# Substitutions in a nanobody against a DUF904 protein

The target is a DUF904 domain-containing protein from Alcaligenaceae.

Target sequence: MQDNDYRRLIAQLQEVINDTVKTIDDFEARGMNGELQAEYEQLHAILQKATADQRRYQHALLESVRNQNREGEQGRTDPEI

Starting nanobody, numbered sequentially along the chain: QVQLVESGGGSVQAGGSLRLSCAASGSISGFFYLGWYRQAPGKQRELVAAILPFNIIKYADFVKGRFTISRDNAKNTVYLQMNSLKPEDTAVYYCKAEPSRGYGTDGEGDYWGQGTQVTVSS

The predicted pose of the binder on its target:
Amino acid sequence: MQDNDYRRLIAQLQEVINDTVKTIDDFEARGMNGELQAEYEQLHAILQKATADQRRYQHALLESVRNQNREGEQGRTDPEI
Amino acid sequence: QVQLVESGGGSVQAGGSLRLSCAASGSISGFFYLGWYRQAPGKQRELVAAILPFNIIKYADFVKGRFTISRDNAKNTVYLQMNSLKPEDTAVYYCKAEPSRGYGTDGEGDYWGQGTQVTVSS
Repeated sequence: MQDNDYRRLIAQLQEVINDTVKTIDDFEARGMNGELQAEYEQLHAILQKATADQRRYQHALLESVRNQNREGEQGRTDPEI
Repeated sequence: QVQLVESGGGSVQAGGSLRLSCAASGSISGFFYLGWYRQAPGKQRELVAAILPFNIIKYADFVKGRFTISRDNAKNTVYLQMNSLKPEDTAVYYCKAEPSRGYGTDGEGDYWGQGTQVTVSS
């Protein structure tokens, strides 16, 4: 997976997170937790998964950038020493 | 202000099918709750089916897989496909919409359609 694929997924997941938080807020403001408890729990599960997936992609992107920098540093290592 | 107009009601024999439509005068993509309700004479209005964001769908227990709710945001329309209809399904069917909270929006509360009659005969 290329770095730009990671960046795209992270941004898409941020939209999911924001939309899910807003939906949960709307749900709670209208007191729909009781009758629609299972649906409310589904919203929280979506939020938890999106957040966890985003963290994994953020870590993968940081590791990929770190490896690219390490390869660049190896190519620029001072040969006199 | 959004207006909702139901259509597709009518008379059908038991075991038949009908497809209800609910056309909105504005965009439905900003609504967090879209639902169908029904009311038979002398009875309380009851939920039939609802669709929430992320295609989370709830059906009333009496639906038992016979009905399907869906939406088409491009047409600003919500549908209820009703199969295997029973005389007990005879009622006025209402479309309901609840807007998501938005910046600069003063609208609150629920929007209801005027209803469409469904009659299922033996």

All structures and binding effects described here are predictions, not measurements.

## F to N at position 32

This CDR1 variant is predicted to leave the nanobody far less able to bind. F32 rests against target D26, F27, R30 and M32, whereas the variant cannot be placed reliably. Small, polar asparagine is probably a poor replacement for a ring covering that patch.

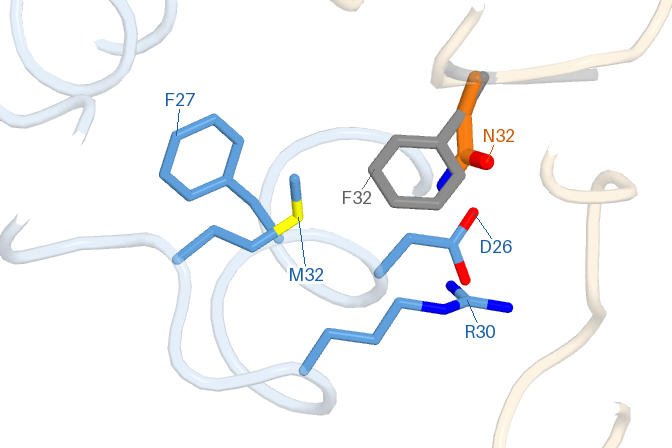
F to N at position 32, overlaid on the parent's pose, with the old side chain gray, the new one orange and target D26, F27, R30 and M32 blue. The close-ups each come from a single predicted structure, whose polar contacts are dashed; the discussion ignores those that don't recur across predictions.

## I to T at position 56, G to D at position 102

If both are introduced, the predicted verdict is severe impairment. In the parent, CDR2's I56 lies against target E39, Q42 and L43, and CDR3's G102 grazes target K22. No dependable complex emerges, and either substitution could be responsible.

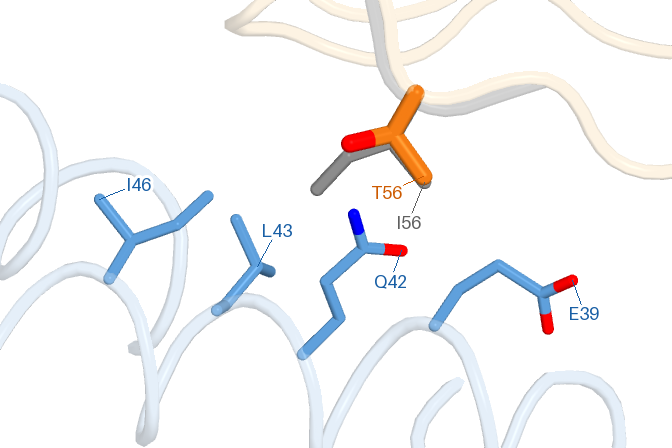
I to T at position 56, beside target E39, Q42, L43 and I46.

## S to F at position 100

With this CDR3 substitution, binding is expected to be poorer. Serine hydrogen-bonds to target D26, while phenylalanine leans on target K22 instead. The new contact apparently does not repay the lost bond.

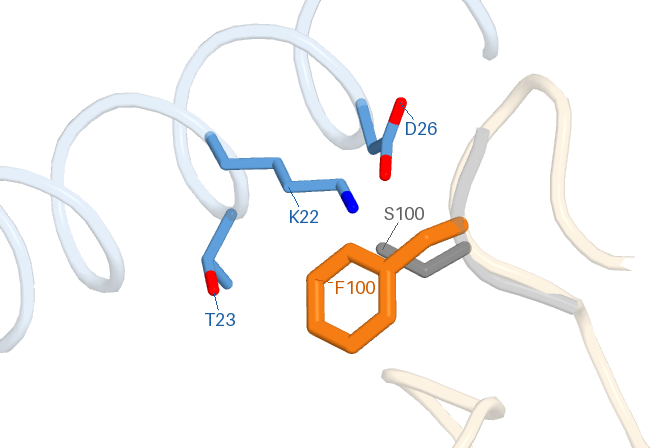
S to F at position 100, with target K22, T23 and D26.

## G to L at position 102

This variant is expected to be less able to bind. Glycine only brushes target K22, yet leucine leaves the binding arrangement uncertain. Contacts do not explain this, though the loop may need glycine's small size or backbone freedom.

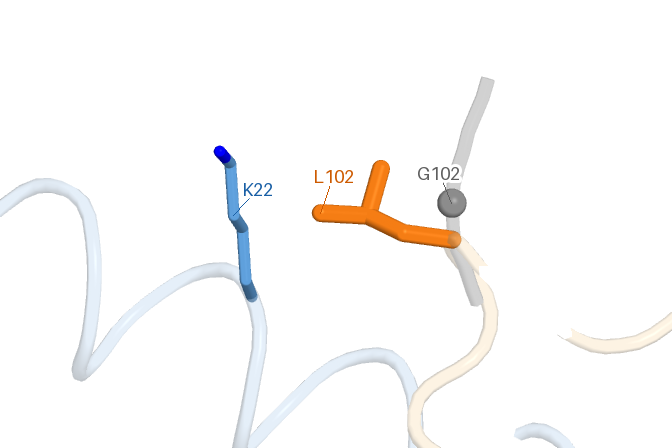
G to L at position 102, near target K22.

## P to V at position 53, G to P at position 102

The computed verdict for this pair is a large impairment. CDR2's P53 sits against target T23 in the parent, and the variant has no convincing fit. Removing one proline and adding another could reshape either loop, but their effects cannot be separated.

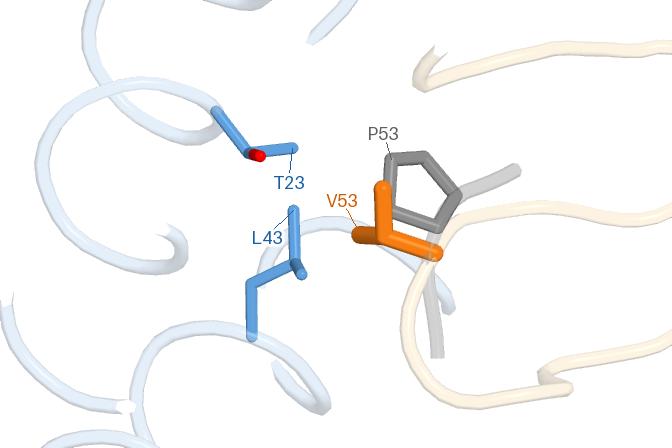
P to V at position 53, with target T23 and L43.

## Y to T at position 33, R to M at position 101

If both are made, binding is predicted to be much poorer. CDR1's Y33 covers target M32 and L36. CDR3's R101 has backbone hydrogen bonds with target K22 and D26, plus a salt bridge to D26. Losing the ring, the charge or both may explain why the variant lacks a reliable placement.

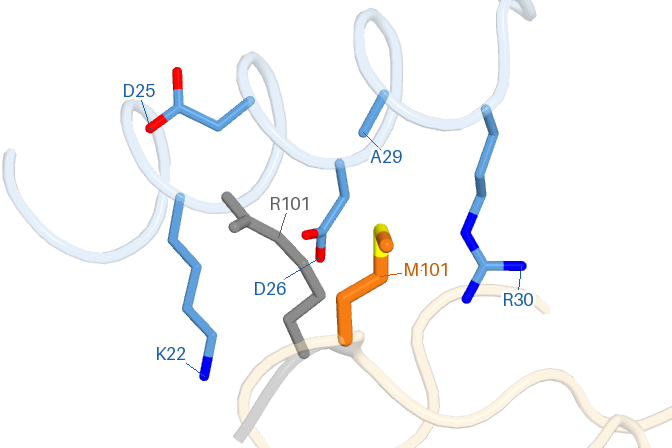
R to M at position 101, with target K22, D25, D26, A29 and R30.

## R to H at position 101

This variant is predicted to bind less well. Histidine touches target D25 and D26 and hydrogen-bonds to D26, but the salt bridge and the backbone bond to target K22 disappear. A mostly neutral ring seems to offer this acidic patch less than the parent's ion pair does.

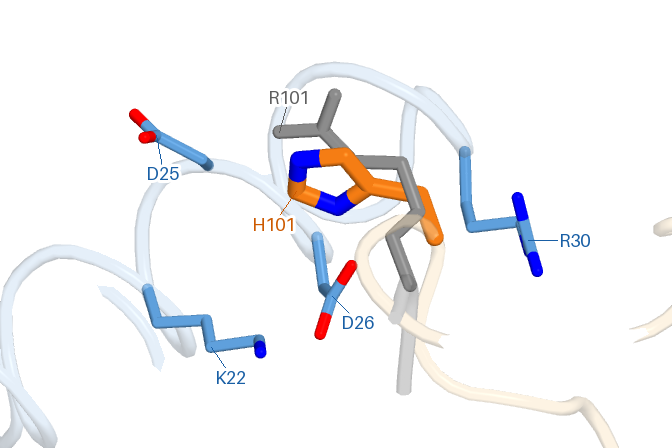
R to H at position 101, with target K22, D25, D26 and R30.

## I to R at position 56

If arginine is introduced here, the predicted verdict is severe impairment. Isoleucine's fit against target E39, Q42 and L43 gives way to an uncertain complex. Although E39 offers an opposite charge, the site probably favors a compact hydrophobic side chain.

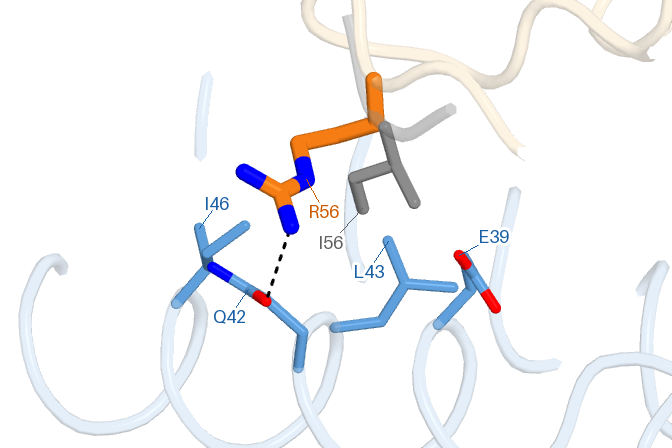
I to R at position 56, beside target E39, Q42, L43 and I46.

## F to Y at position 54

With this CDR2 substitution, binding is expected to be better. Phenylalanine contacts target D19, T20, L43 and I46. Tyrosine nestles against target V16, T20, L43 and I46, and adds hydrogen bonds to T20 and the V16 backbone. Its hydroxyl appears to supply a polar anchor while the ring preserves the hydrophobic fit. This variant becomes the parent.

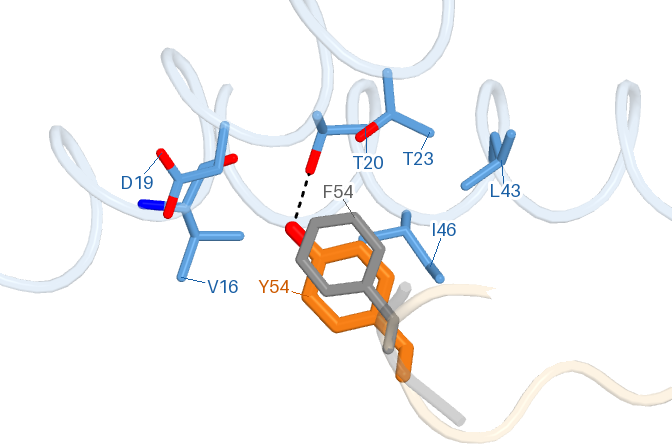
F to Y at position 54, among target V16, D19, T20, L43 and I46.

## R to W at position 101

This variant is expected to be far less able to bind. The parent's arginine now forms salt bridges with target D25 and D26, alongside its backbone bonds. Tryptophan yields no trustworthy arrangement, plausibly because it is both uncharged and bulky.

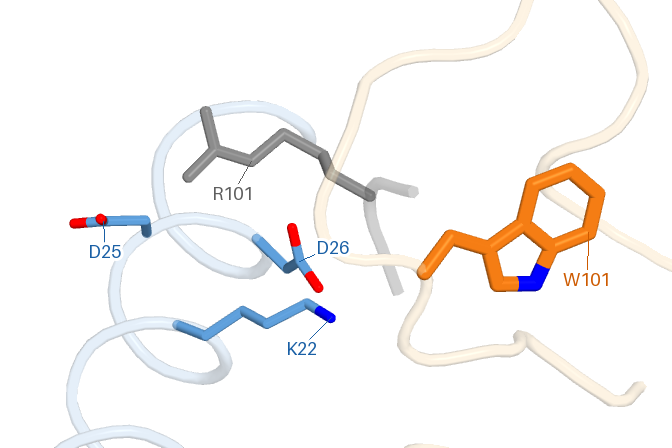
R to W at position 101, with target K22, D25 and D26.

## F to I at position 32, Y to F at position 54

The modelled verdict for this pair is a large impairment. It removes the ring beside target F27 and the hydroxyl bonded to target V16 and T20, leaving the complex unresolved. Since the starting design accommodates F54, suspicion falls mainly on I32.

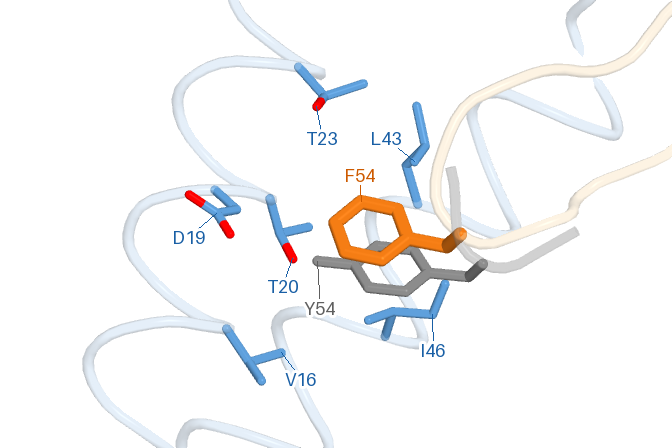
Y to F at position 54, among target V16, D19, T20, L43 and I46.

## S to R at position 100

If this substitution is made, binding is predicted to be poorer. In this parent, serine only skims target K22 and D26. Arginine gains a salt bridge to target D19 and a hydrogen bond to T23. Meanwhile, binder Y54 bonds to target D19 and loses its packing against T20, a shift that may outweigh the gains.

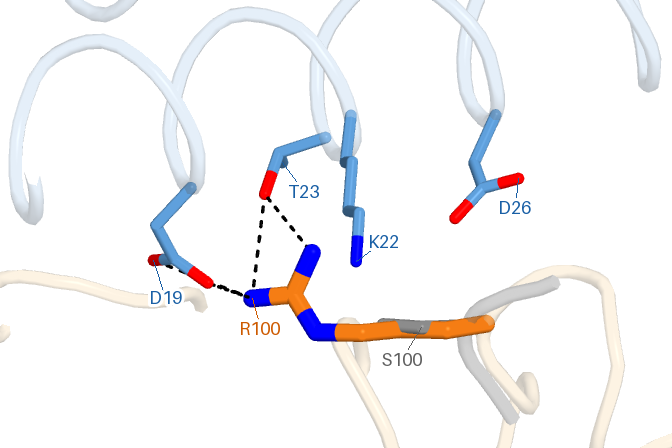
S to R at position 100, with target D19, K22, T23 and D26.

## F to L at position 32

This variant is predicted to leave the nanobody much less able to bind. Phenylalanine spans target D26, F27, R30 and M32, but leucine gives no credible placement. Hydrophobicity alone seems insufficient here.

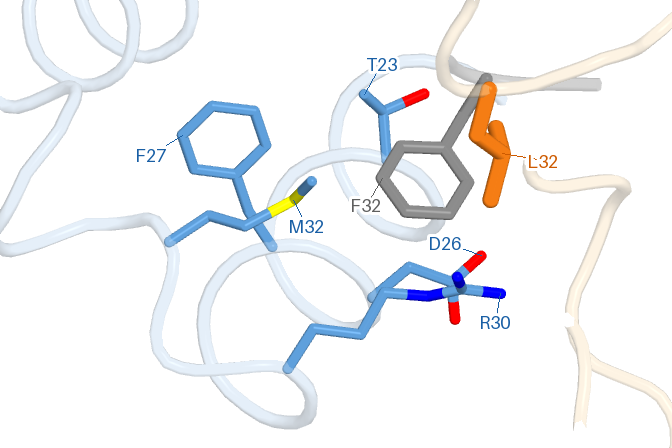
F to L at position 32, with target D26, F27, R30 and M32.

## E to I at position 98

If isoleucine is introduced at this CDR3 position, the predicted verdict is improvement. Glutamate lies against target R30 and M32 and forms a salt bridge with R30. Isoleucine keeps both neighbors without the bridge, perhaps better matching methionine and the hydrocarbon stem of arginine. It joins Y54 in the new parent.

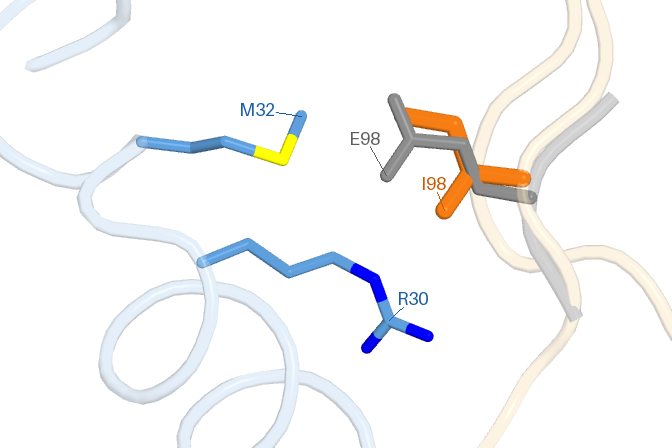
E to I at position 98, beside target R30 and M32.

## F to L at position 32, with I98 present

On this parent, binding with leucine is expected to be poorer. It retains phenylalanine's contacts with target T23, D26, F27 and M32 but misses R30. Binder R101 also settles against target D26 and loses its bridge to D25. The broader aromatic ring appears to fill the site better.

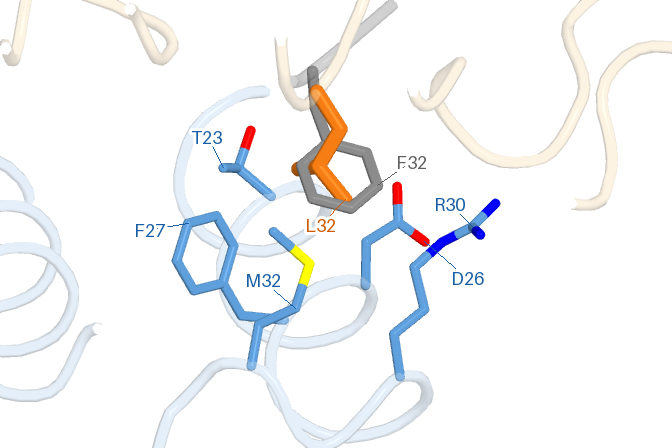
F to L at position 32, with target T23, D26, F27, R30 and M32.

## S to R at position 100, with I98 present

This variant is predicted to bind less well. Arginine again replaces serine's glancing contacts with bonds to target D19 and T23. Binder Y54 gains a bond to target D19 but leaves L43, binder I56 reaches target I46, and binder R101 loses its backbone bond to target K22. Disturbing the neighbors may again be the cost.

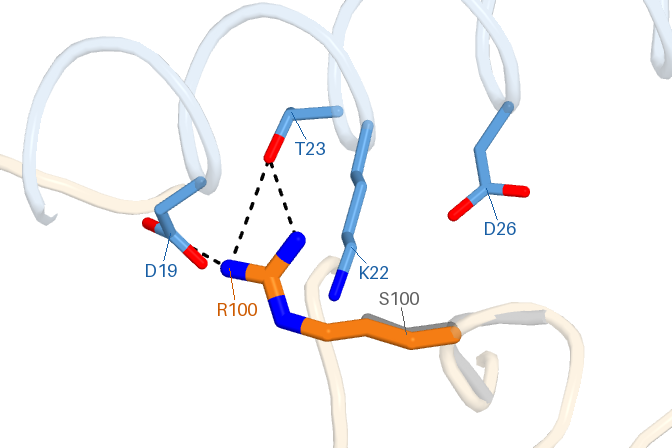
S to R at position 100, near target D19, K22, T23 and D26.

## L to M at position 52, I to L at position 57

The computed verdict for this CDR2 pair is improvement. Methionine meets target F27 and E39, as leucine does, and position 57 still only grazes E39. Binder F32 loses contact with target T23, and binder R101 loses its bridge to target D25. These contacts do not explain the gain, and neither substitution can be credited alone. Both are carried forward.

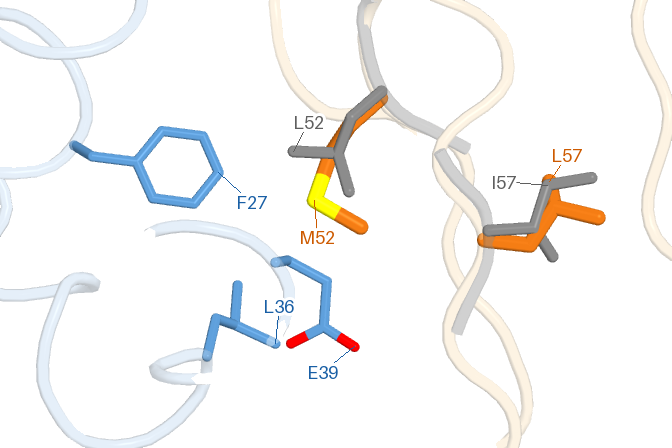
L to M at position 52 and I to L at position 57, with target F27, L36 and E39.

## Y to N at position 54

If this substitution is made, binding is expected to be poorer. Tyrosine hydrogen-bonds to target T20 and rests on T20, L43 and I46, while asparagine reaches only I46. Gains elsewhere, including a salt bridge from binder K58 to target E39, apparently cannot replace the ring and its hydroxyl.

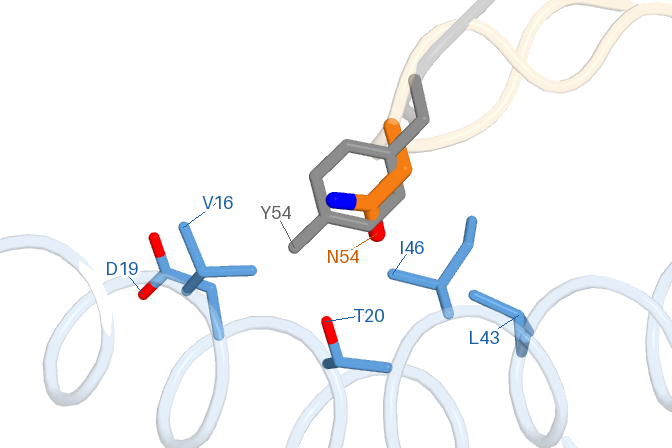
Y to N at position 54, among target V16, D19, T20, L43 and I46.

## R to H at position 101, with M52 and L57 present

This variant is predicted to leave the nanobody about as able to bind. Histidine keeps the backbone bonds to target K22 and D26, lies against both and adds a hydrogen bond to D26. This parent's arginine has no salt bridge to lose, which may explain why histidine is now tolerated. The parent is retained.

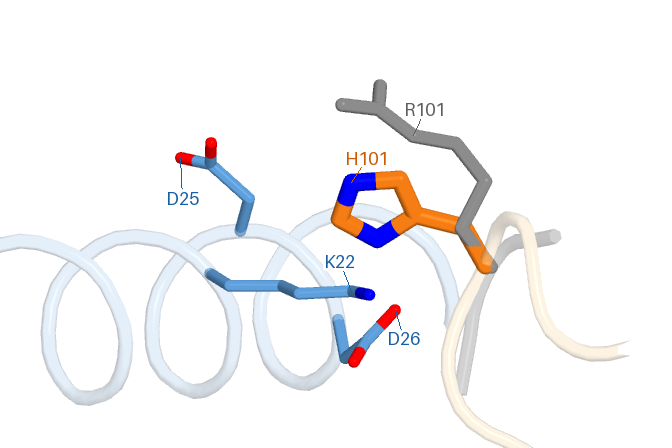
R to H at position 101, beside target K22, D25 and D26.

## The resulting design

The best design combines L to M at position 52, F to Y at position 54, I to L at position 57 and E to I at position 98. It is predicted to bind far better than the starting nanobody, with a confidently modelled interface.

Final sequence: QVQLVESGGGSVQAGGSLRLSCAASGSISGFFYLGWYRQAPGKQRELVAAIMPYNILKYADFVKGRFTISRDNAKNTVYLQMNSLKPEDTAVYYCKAIPSRGYGTDGEGDYWGQGTQVTVSS

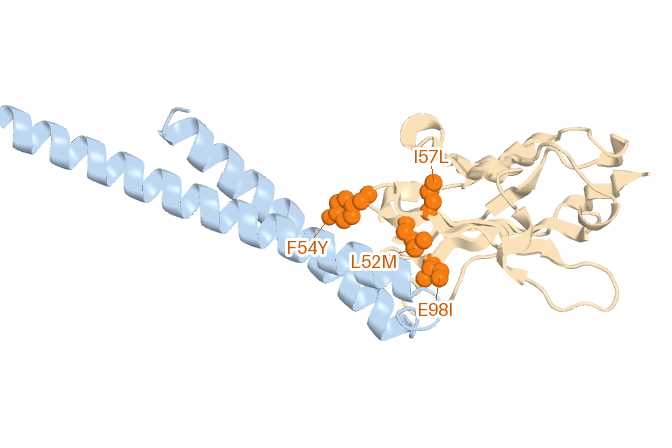
The final complex, with the target pale blue, the binder pale orange and side chains that differ from the start as orange spheres.

## What this target wants from a binder

The predictions favor aromatic anchors at binder positions 32 and 54: phenylalanine against target D26, F27, R30 and M32, and tyrosine against target L43 and I46 with a hydrogen bond to T20. Hydrophobic support comes from binder I56 near target L43, I98 against target R30 and M32, and M52 beside target F27, the last tested only together with L57. Binder Y33, P53 and K58 extend this surface.

CDR3 supplies the polar edge. A small serine is favored at position 100, near target D26, and glycine at 102. Position 101 makes backbone bonds to target K22 and D26 and suits arginine, with histidine comparable only in the final background. Binder D110 provides a salt bridge to target R30.

The predictions disfavor removing either aromatic anchor, placing arginine at 56, enlarging 100 or 102, and putting tryptophan at 101. An added salt bridge is no guarantee of better predicted binding, especially when it comes at the expense of existing packing.